Q: The target is a bacterial DUF4258 domain-containing protein: MTIIFTNHALEQAELRGTNEVEMTVAIEQGEEIPAKKSRFMRRKNFEFNATWQGKPYQIKQVAPVFVRENEKIVVITVYTFYF

The starting binder is an antibody Fv: VH: EVQLVESGGGLVQPGGSLRLSCAASGFTFSDSEMNWVRQAPGKGLEWVGEIEYYDVSYTTHYAESVKGRFTISRDDSKNSLYLQMNSLKTEDTAVYYCARLGDQKERVNGKVTNTGPWGQGTTVTVSS VL: DIVMTQTPLSLSVTPGQPASISCKSSQSFPPIMAPISLNWVLQKPGQSPQRLIYELSNRASGVPDRFSGSGSGTDFTLKISRVEAEDVGVYYCMQDYSDSTFGQGTKLEIK

Predicted starting complex, target first:
């Protein structure tokens, strides 16, 4: 399975406090669910125990959004949630 | 400065064709999903269609009212978005806007935000 | 298509008073998996539209904190805590979950 990251996905990852490694783990291990506009999402919780934007959190959830093209996974954006 | 500038509007007869352009600056156009939105005189906003950024063929989606008649394309080397309008009808008379409607984040002056820019619009009048 | 229905279609507000605009969608958006794709757009007189609120409740750059968005399921609300003269215009809700659709617009005027 080949995973390709768009430049947009990598930029959104930086702005939302995640990275290519975490997105890859979420794609490989996460539960796949439908996303908007006929896209797909996989999500995974990571232990965080740190501060994000001035507030402490225990868990970071990483949720890459992707499409499938020619047996490749193309990651087009990512969401993160802290709790 | 984030900016979108439409051009190519004008007066055309029913059944005619017209090509609109949108010049983008101040953001990474090639990483952006782009949209056309129109507004008929005295009416509200109507989404026309969108073009994706991430696939080789640039997947497009259209409102039912324009499907088969309008074609959206882009040229990332020129930071430009296009709308080819064929078989024009009087109900296509509107101001046409290009816009970035998505929920992407970006850094502007050190602040993470979602600008969602719109152009100033270009007027298309379809009349006998 | 997801139909977005705004109420009221017009309202006239004394400066300093609150305003509230309702937007209902014909179907819910998937609720717990991603940011809610419900947005608000403002078109001031003689101007092009501009983003006001994105992802349900986030203010766009330069939008004062007197504007707030909320909602869940199919019911969404834009509130202005104290209306000012510069708030005059037409407010549209817009969903971006599928092919984008706009509400009919709510014209806000100062009385």
């Amino acid at each position: 399975m080949t995973i390709i990251f768009t430049n947009h996905a990598l930029e959104q990852a930086e702005l939302r406090g995640t990275n290519e490694v975490e997105m890859t783990v979420a794609i490989e291990q996460g539960e796949e669910i439908p996303a908007k506009k006929s896209r797909f999402m996989r999500r995974k919780n990571f232990e965080f125990n740190a501060t994000w934007q001035g507030k402490p959190y225990q868990i970071k959830q990483v949720a890459p959004v992707f499409v499938r093209e020619n047996e490749k996974i193309v990651v087009i954006t990512v969401y993160t949630f802290y709790f | 400065e984030v900016q979108l500038v439409e051009s190519g509007g004008g007066l055309v007869q029913p059944g005619g064709s017209l090509r609109l352009s949108c010049a983008a600056s101040g953001f990474t156009f090639s990483d952006s999903e782009m949209n056309w939105v129109r507004q008929a005189p005295g009416k509200g906003l109507e989404w026309v269609g969108e073009i994706e950024y991430y696939d080789v063929s640039y997947t497009t989606h259209y409102a039912e009212s324009v499907k088969g008649r309008f074609t959206i394309s882009r040229d990332d080397s020129k930071n430009s978005l296009y709308l080819q309008m064929n078989s024009l009808k009087t109900e296509d008379t509107a101001v046409y806007y290009c816009a970035r409607l998505g929920d992407q984040k970006e850094r502007v002056n050190g602040k993470v935000t979602n600008t969602g820019p719109w152009g100033q619009g270009t007027t298309v009048t379809v009349s006998s | 298509d997801i139909v977005m229905t705004q109420t009221p279609l017009s309202l006239s507000v004394t400066p300093g008073q609150p305003a509230s605009i309702s937007c209902k969608s014909s179907q819910s958006f998937p609720p717990i998996m991603a940011p809610i794709s419900l947005n608000w757009v403002l078109q001031k007189p003689g101007q092009s539209p501009q983003r006001l609120i994105y992802e349900l409740s986030n203010r766009a750059s330069g939008v004062p904190d007197r504007f707030s968005g909320s909602g869940s399921g199919t019911d969404f609300t834009l509130k202005i805590s104290r209306v000012e003269a510069e708030d005059v215009g037409v407010y549209y809700c817009m969903q971006d979950y599928s092919d984008s659709t706009f509400g009919q617009g709510t014209k806000l005027e100062i009385k």

Where does it sit?

A: Across helix residues including His8, Leu15 and Arg16, strands bearing Ile76, Tyr79 and Phe81, and a basic loop with Lys36, Lys37 and Arg39. Binder residues take the prefix H: (heavy) or L: (light), target residues take none, and numbering is sequential along each chain. All structures and binding changes here are computed predictions, not laboratory measurements.

Q: What do H:Tyr54His and L:Met33Thr do?

A: H:Tyr54 rests against Val67 and Ile76, while L:Met33 grazes Arg43 and Phe81. The pair is predicted to boost binding and becomes the best design so far. H:His54 has no lasting contact, but L:Thr33 hydrogen-bonds to Arg43. That bond may contribute, though the swaps are not separated.

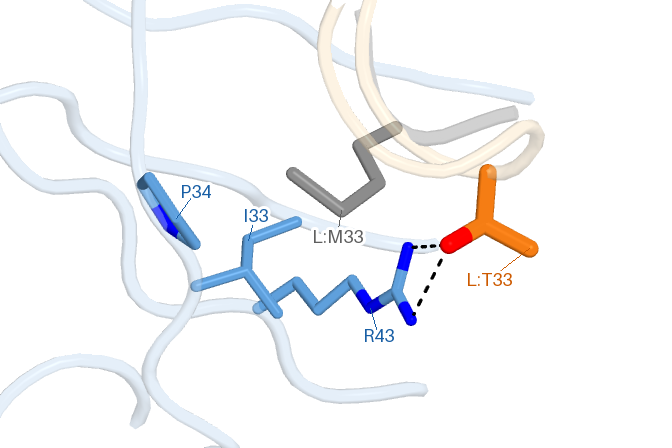
L:Met33Thr near Ile33, Pro34 and Arg43, with the old side chain gray, the new one orange and target residues blue. Here and below, any dashes link polar atoms that lie close in one sampled model; the description keeps to bonds found in a majority of the models.

Q: Building on that, what about H:Asp31Glu?

A: H:Asp31 touches His8, bonds to it through its backbone, and lies near the similarly charged Glu11. The calculation disfavors the swap, so it is dropped. Glutamate loses the His8 contacts while remaining near Glu11, which probably explains the cost.

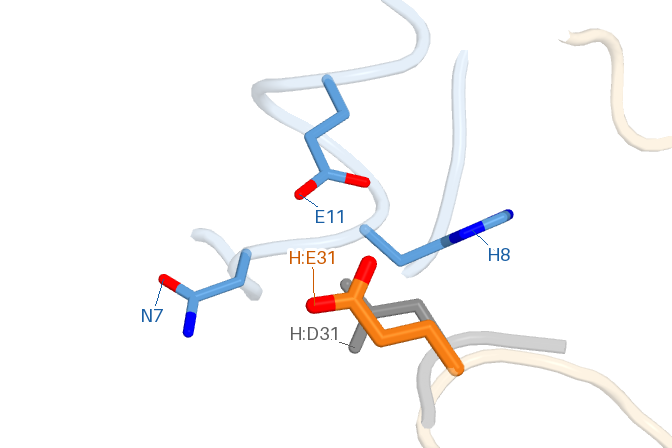
H:Asp31Glu with Asn7, His8 and Glu11.

Q: And H:His54Tyr, H:Lys105Leu and H:Val112Ile together?

A: H:His54 has no steady partner, H:Lys105 lies against Arg16 with its backbone bonded to Gln12, and H:Val112 touches Leu15. This mutant is predicted to stabilize the complex and is now the best design so far.

H:Tyr54 regains Val67 and Ile76, H:Leu105 keeps the backbone bond while contacting Leu15 and Arg16, and H:Ile112 stays on Leu15. Replacing a positive charge beside Arg16 with a nonpolar group plausibly helps, but no swap can be credited alone.

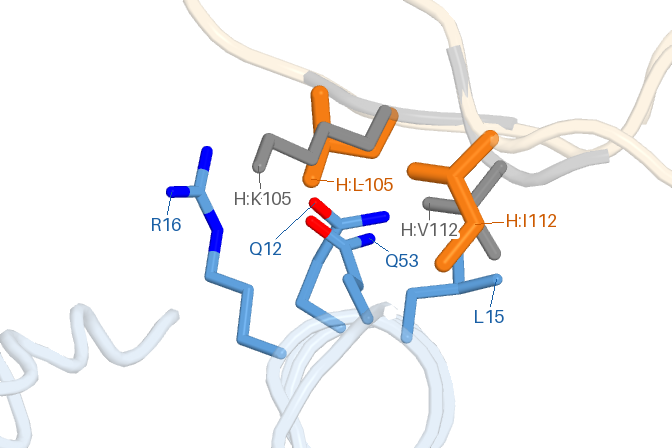
H:Lys105Leu and H:Val112Ile with Gln12, Leu15, Arg16 and Gln53.

Q: How do H:Glu50Tyr and H:Ile112Arg compare with that?

A: H:Glu50 forms a salt bridge with Lys37, and H:Ile112 leans on Leu15. The pair is expected to hurt and is not kept. H:Tyr50 touches Lys37 without pairing its charge, while H:Arg112 bonds to Leu15's backbone and reaches Trp52. The contacts do not show which swap is responsible.

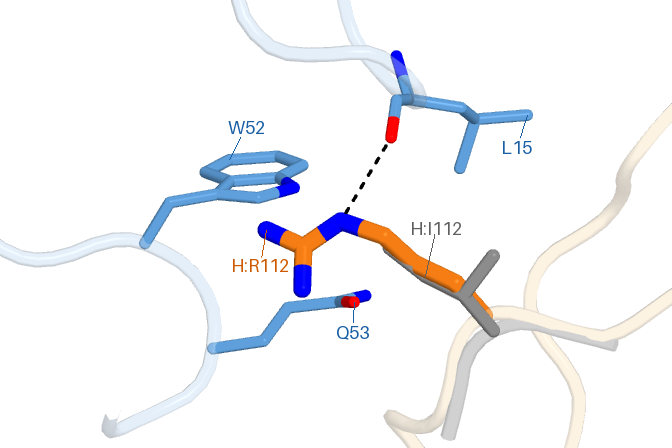
H:Ile112Arg with Leu15, Trp52 and Gln53.

Q: What about H:Glu33Trp with H:Tyr54Trp?

A: H:Glu33 pairs with Lys37 and Arg39, and H:Tyr54 covers Val67 and Ile76. These swaps are predicted to destabilize the complex and are set aside. H:Trp33 lies against Lys37, and H:Trp54 against Arg39 and Ile76. Bulky rings may fit poorly by this loop, and the H:Glu33 salt bridges are gone.

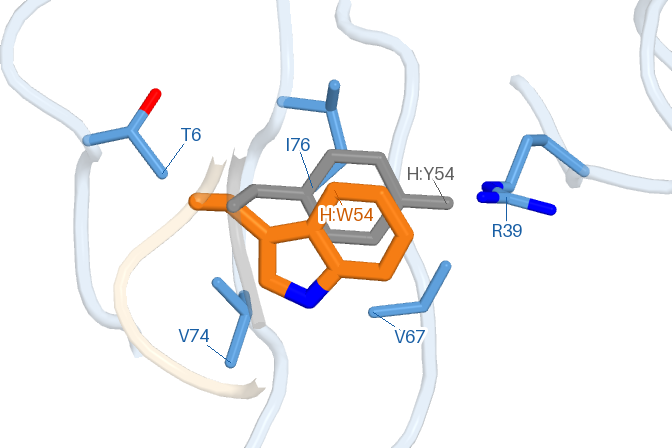
H:Tyr54Trp with Thr6, Arg39, Val67, Val74 and Ile76.

Q: And H:Glu50Trp with H:Tyr54Asp?

A: The old residues meet Lys37 and the Val67–Ile76 patch, respectively. Predicted binding is about unchanged, so the best design so far stands. H:Trp50 rests on Lys37, H:Asp54 has no stable contact, and the backbones of L:Tyr97 and L:Ser98 gain bonds to Lys37. Those gains may offset the losses.

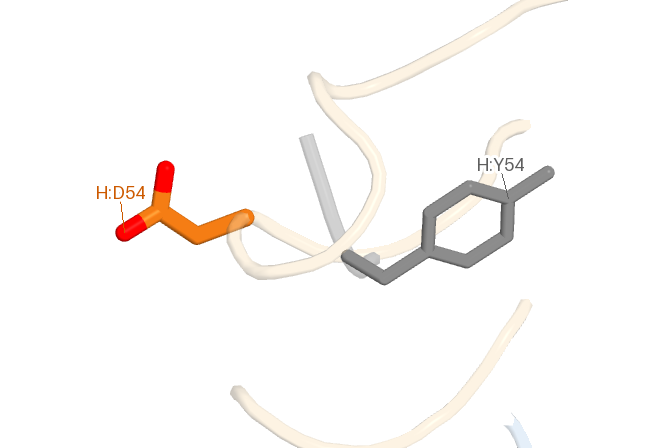
H:Tyr54Asp, with the old binder laid onto the new pose and no target residue close enough to draw.

Q: What happens with H:Asp103Val and L:Ser98Asp?

A: H:Asp103 touches and hydrogen-bonds to Tyr79, and its backbone bonds to Arg16. L:Ser98 only brushes Lys37. The mutant is predicted to diminish binding and is discarded. H:Val103 loses its hold, L:Asp98 stays peripheral, and a salt bridge from L:Glu55 to Arg16 disappears. Disruption of this polar network is the likely cause.

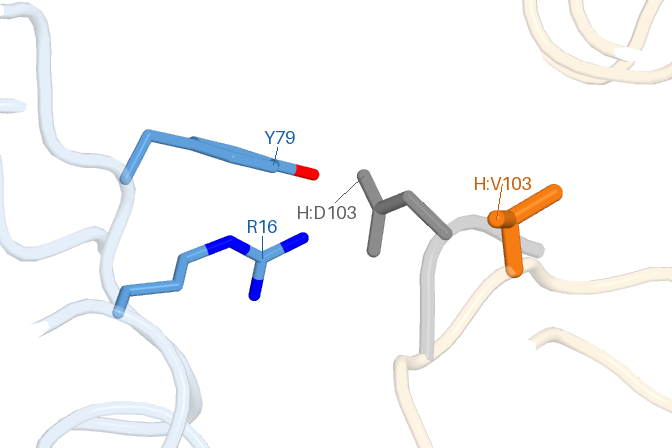
H:Asp103Val with Arg16 and Tyr79.

Q: How about H:Tyr54Val, H:Asp55Lys and H:Arg107Tyr?

A: H:Tyr54 contacts Val67 and Ile76, H:Asp55 sits near the acidic Glu69, and H:Arg107 touches Leu15. The calculation strongly disfavors the combination, and none of it is kept. H:Val54 only skims its patch, H:Lys55 finds no partner, and H:Tyr107 stays on Leu15. H:Asp31 also loses its bond to His8. Looser contact around Ile76 and His8 may contribute, though it hardly explains so large a drop.

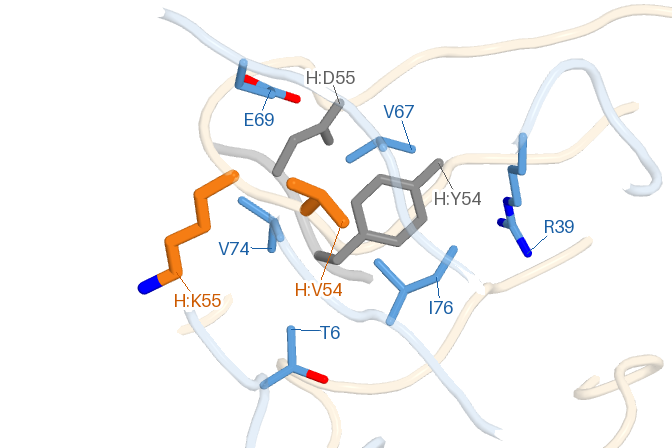
H:Tyr54Val and H:Asp55Lys with Thr6, Arg39, Val67, Glu69, Val74 and Ile76.

Q: What of H:Tyr53Ser, H:Tyr54Phe and H:Leu105Met?

A: H:Tyr53 lies against His8 and bonds to Ile76's backbone, H:Tyr54 meets Val67 and Ile76, and H:Leu105 meets Leu15 and Arg16. This set is expected to hurt greatly and is dropped. H:Ser53 and H:Phe54 lack steady contacts, while H:Met105 keeps only the backbone bond to Gln12. Losing packing on both helix and strands probably adds up.

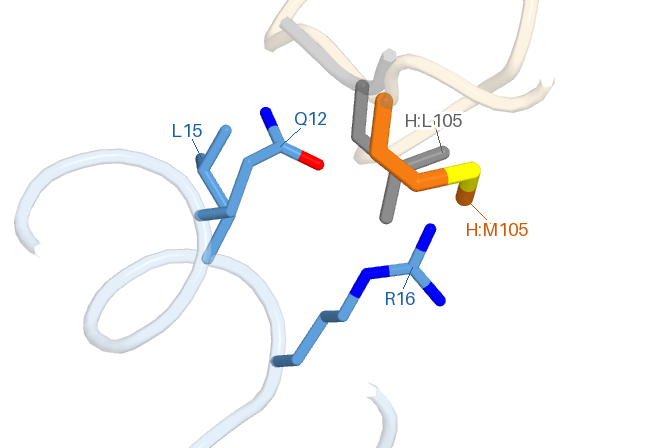
H:Leu105Met with Gln12, Leu15 and Arg16.

Q: And H:Gln104Phe alone?

A: H:Gln104 sits against His8. The swap is predicted to destabilize the complex, so glutamine stays. Phenylalanine makes only glancing contact with His8, Gln12 and Arg16, suggesting that its rigid ring cannot settle against the helix.

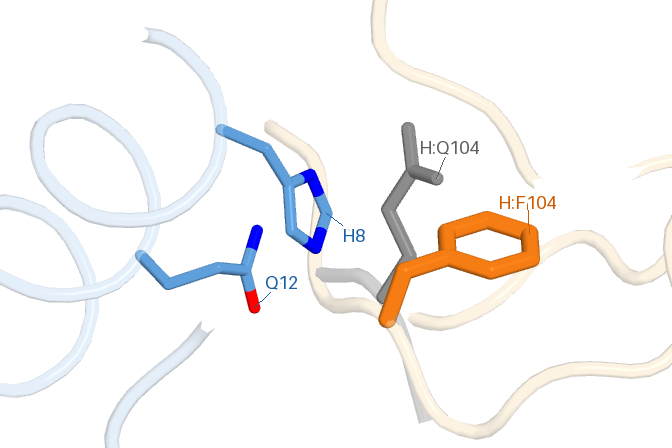
H:Gln104Phe with His8 and Gln12.

Q: What do H:Glu33Ile, H:Glu52Leu and L:Thr33Met do?

A: H:Glu33 pairs with Lys37 and Arg39, and H:Glu52 with Arg39. In this background, L:Thr33 just grazes Ile33, Arg43 and Phe81. The calculation finds little difference, and the swaps are not adopted. Those salt bridges and the H:Tyr54 contacts vanish, but L:Met33 reaches Met41 and Tyr79, L:Ile32 meets Phe81, and L:Ile36 meets Tyr79. Light-chain packing may compensate.

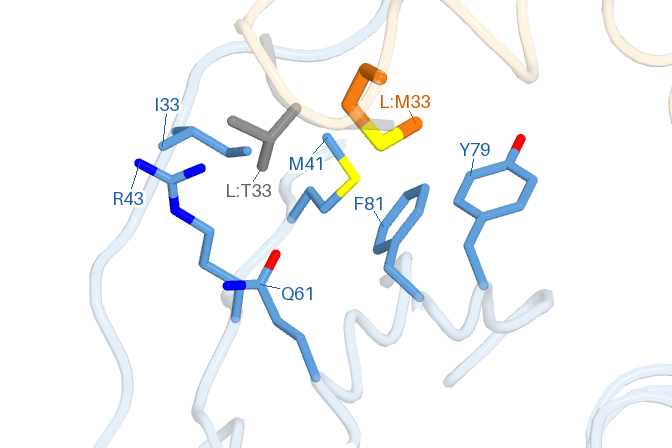
L:Thr33Met with Ile33, Met41, Arg43, Gln61, Tyr79 and Phe81.

Q: How about H:Glu52Asp with H:Tyr53Phe?

A: H:Glu52 pairs with Arg39, while H:Tyr53 engages His8 and Ile76's backbone. The mutant is expected to be roughly neutral and is not carried forward. Aspartate preserves the salt bridge, and phenylalanine touches His8 and Ile76 without the hydrogen bond. The ring seems to matter more than its hydroxyl.

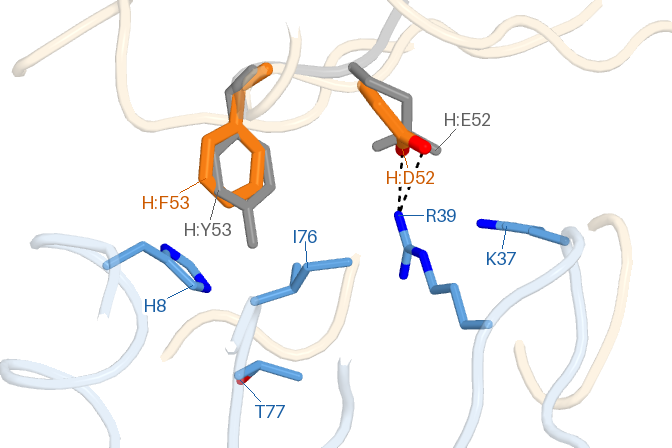
H:Tyr53Phe and H:Glu52Asp with His8, Lys37, Arg39, Ile76 and Thr77.

Q: And H:Gln104Ile with L:Thr33Met?

A: H:Gln104 contacts His8, and L:Thr33 skims Ile33, Arg43 and Phe81. Predicted stability stays about level, leaving the best design so far in place. H:Ile104 retains His8, perhaps explaining the tolerance. L:Met33 merely brushes Met41, while L:Ile36 replaces L:Pro35 against Tyr79 and Phe81.

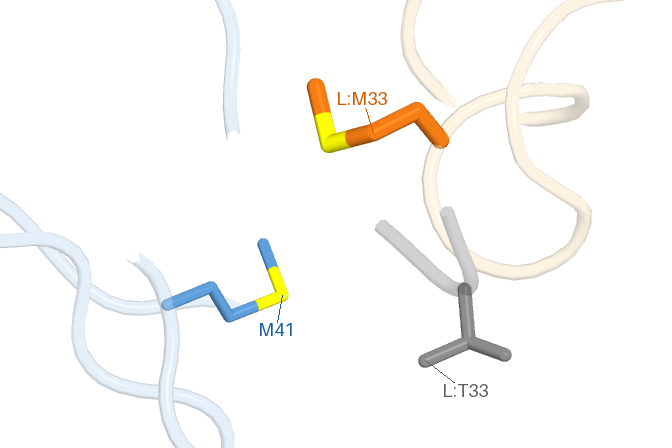
L:Thr33Met near Met41, with the old binder laid onto the new pose.

Q: What does H:Tyr53Asp do by itself?

A: It replaces the tyrosine that meets His8 and Ile76's backbone. It is predicted to diminish binding sharply and is rejected. Aspartate holds no steady contact, H:Asp31 loses its His8 bond, and H:Tyr54 leaves Val67 and Ile76. The ring apparently supports neighboring contacts as well as its own.

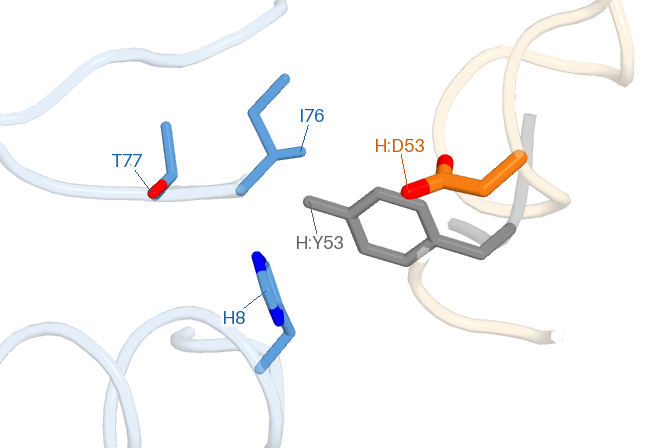
H:Tyr53Asp with His8, Ile76 and Thr77.

Q: What about H:Glu52Asn and H:Asp103Ser?

A: H:Glu52 pairs with Arg39, and H:Asp103 bonds to Tyr79 and Arg16. The pair is disfavored by the calculation and left out. H:Asn52 disengages, H:Ser103 keeps only the backbone bond to Arg16, and L:Glu55 loses its Arg16 salt bridge. The resemblance to the H:Val103 mutant points toward H:Asp103, although neither mutant isolates it.

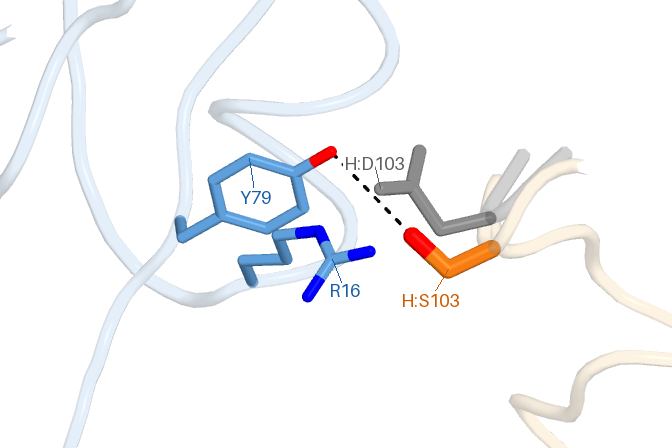
H:Asp103Ser with Arg16 and Tyr79.

Q: And L:Pro35Gln?

A: L:Pro35 rests on Tyr79 and Phe81. The swap is expected to help and joins the best design so far. Glutamine keeps Phe81, L:Ile32 gains it too, and L:Ile36 touches Lys36 and makes a backbone bond to it, while L:Asp96 loses its own backbone bond there. Removing proline's constraint may let the loop settle more closely.

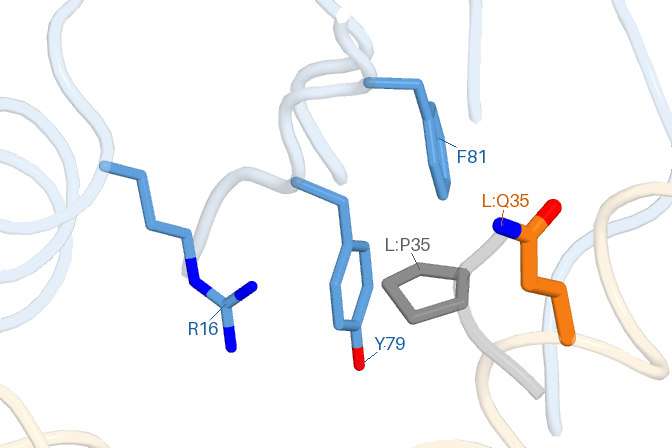
L:Pro35Gln with Arg16, Tyr79 and Phe81.

Q: Which design ranks highest overall?

A: The one carrying H:Lys105Leu, H:Val112Ile, L:Met33Thr and L:Pro35Gln. The calculation strongly favors it over the start, and its interface is confidently predicted.

Its sequence is: VH: EVQLVESGGGLVQPGGSLRLSCAASGFTFSDSEMNWVRQAPGKGLEWVGEIEYYDVSYTTHYAESVKGRFTISRDDSKNSLYLQMNSLKTEDTAVYYCARLGDQLERVNGKITNTGPWGQGTTVTVSS VL: DIVMTQTPLSLSVTPGQPASISCKSSQSFPPITAQISLNWVLQKPGQSPQRLIYELSNRASGVPDRFSGSGSGTDFTLKISRVEAEDVGVYYCMQDYSDSTFGQGTKLEIK

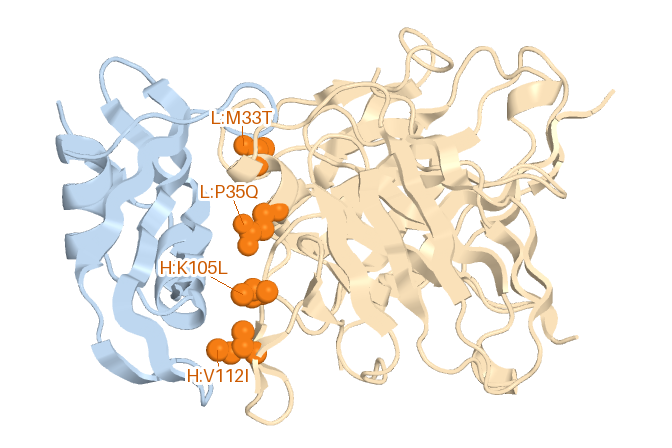
The whole final complex, with the target pale blue, the binder pale orange and side chains that differ from the start as orange spheres.

Q: What does this target want from a binder?

A: The predictions most clearly favor an aromatic ring at H:53 against His8 and Ile76. Beside His8 they also prefer aspartate to glutamate at H:31, and glutamine or possibly isoleucine at H:104. Combined swaps suggest aspartate at H:103 for Tyr79 and Arg16, and branched nonpolar residues at H:105 and H:112 around Leu15.

In the light chain, they favor glutamine over proline at L:35, with L:Ile32 and L:Ile36 against Phe81. Acids at H:33, H:50, H:52 and L:96 complement the basic loop, although the heavy-chain salt bridges appear replaceable when other contacts form.

They disfavor small polar residues at H:53 above all, as well as phenylalanine at H:104 and combinations that remove H:Asp103.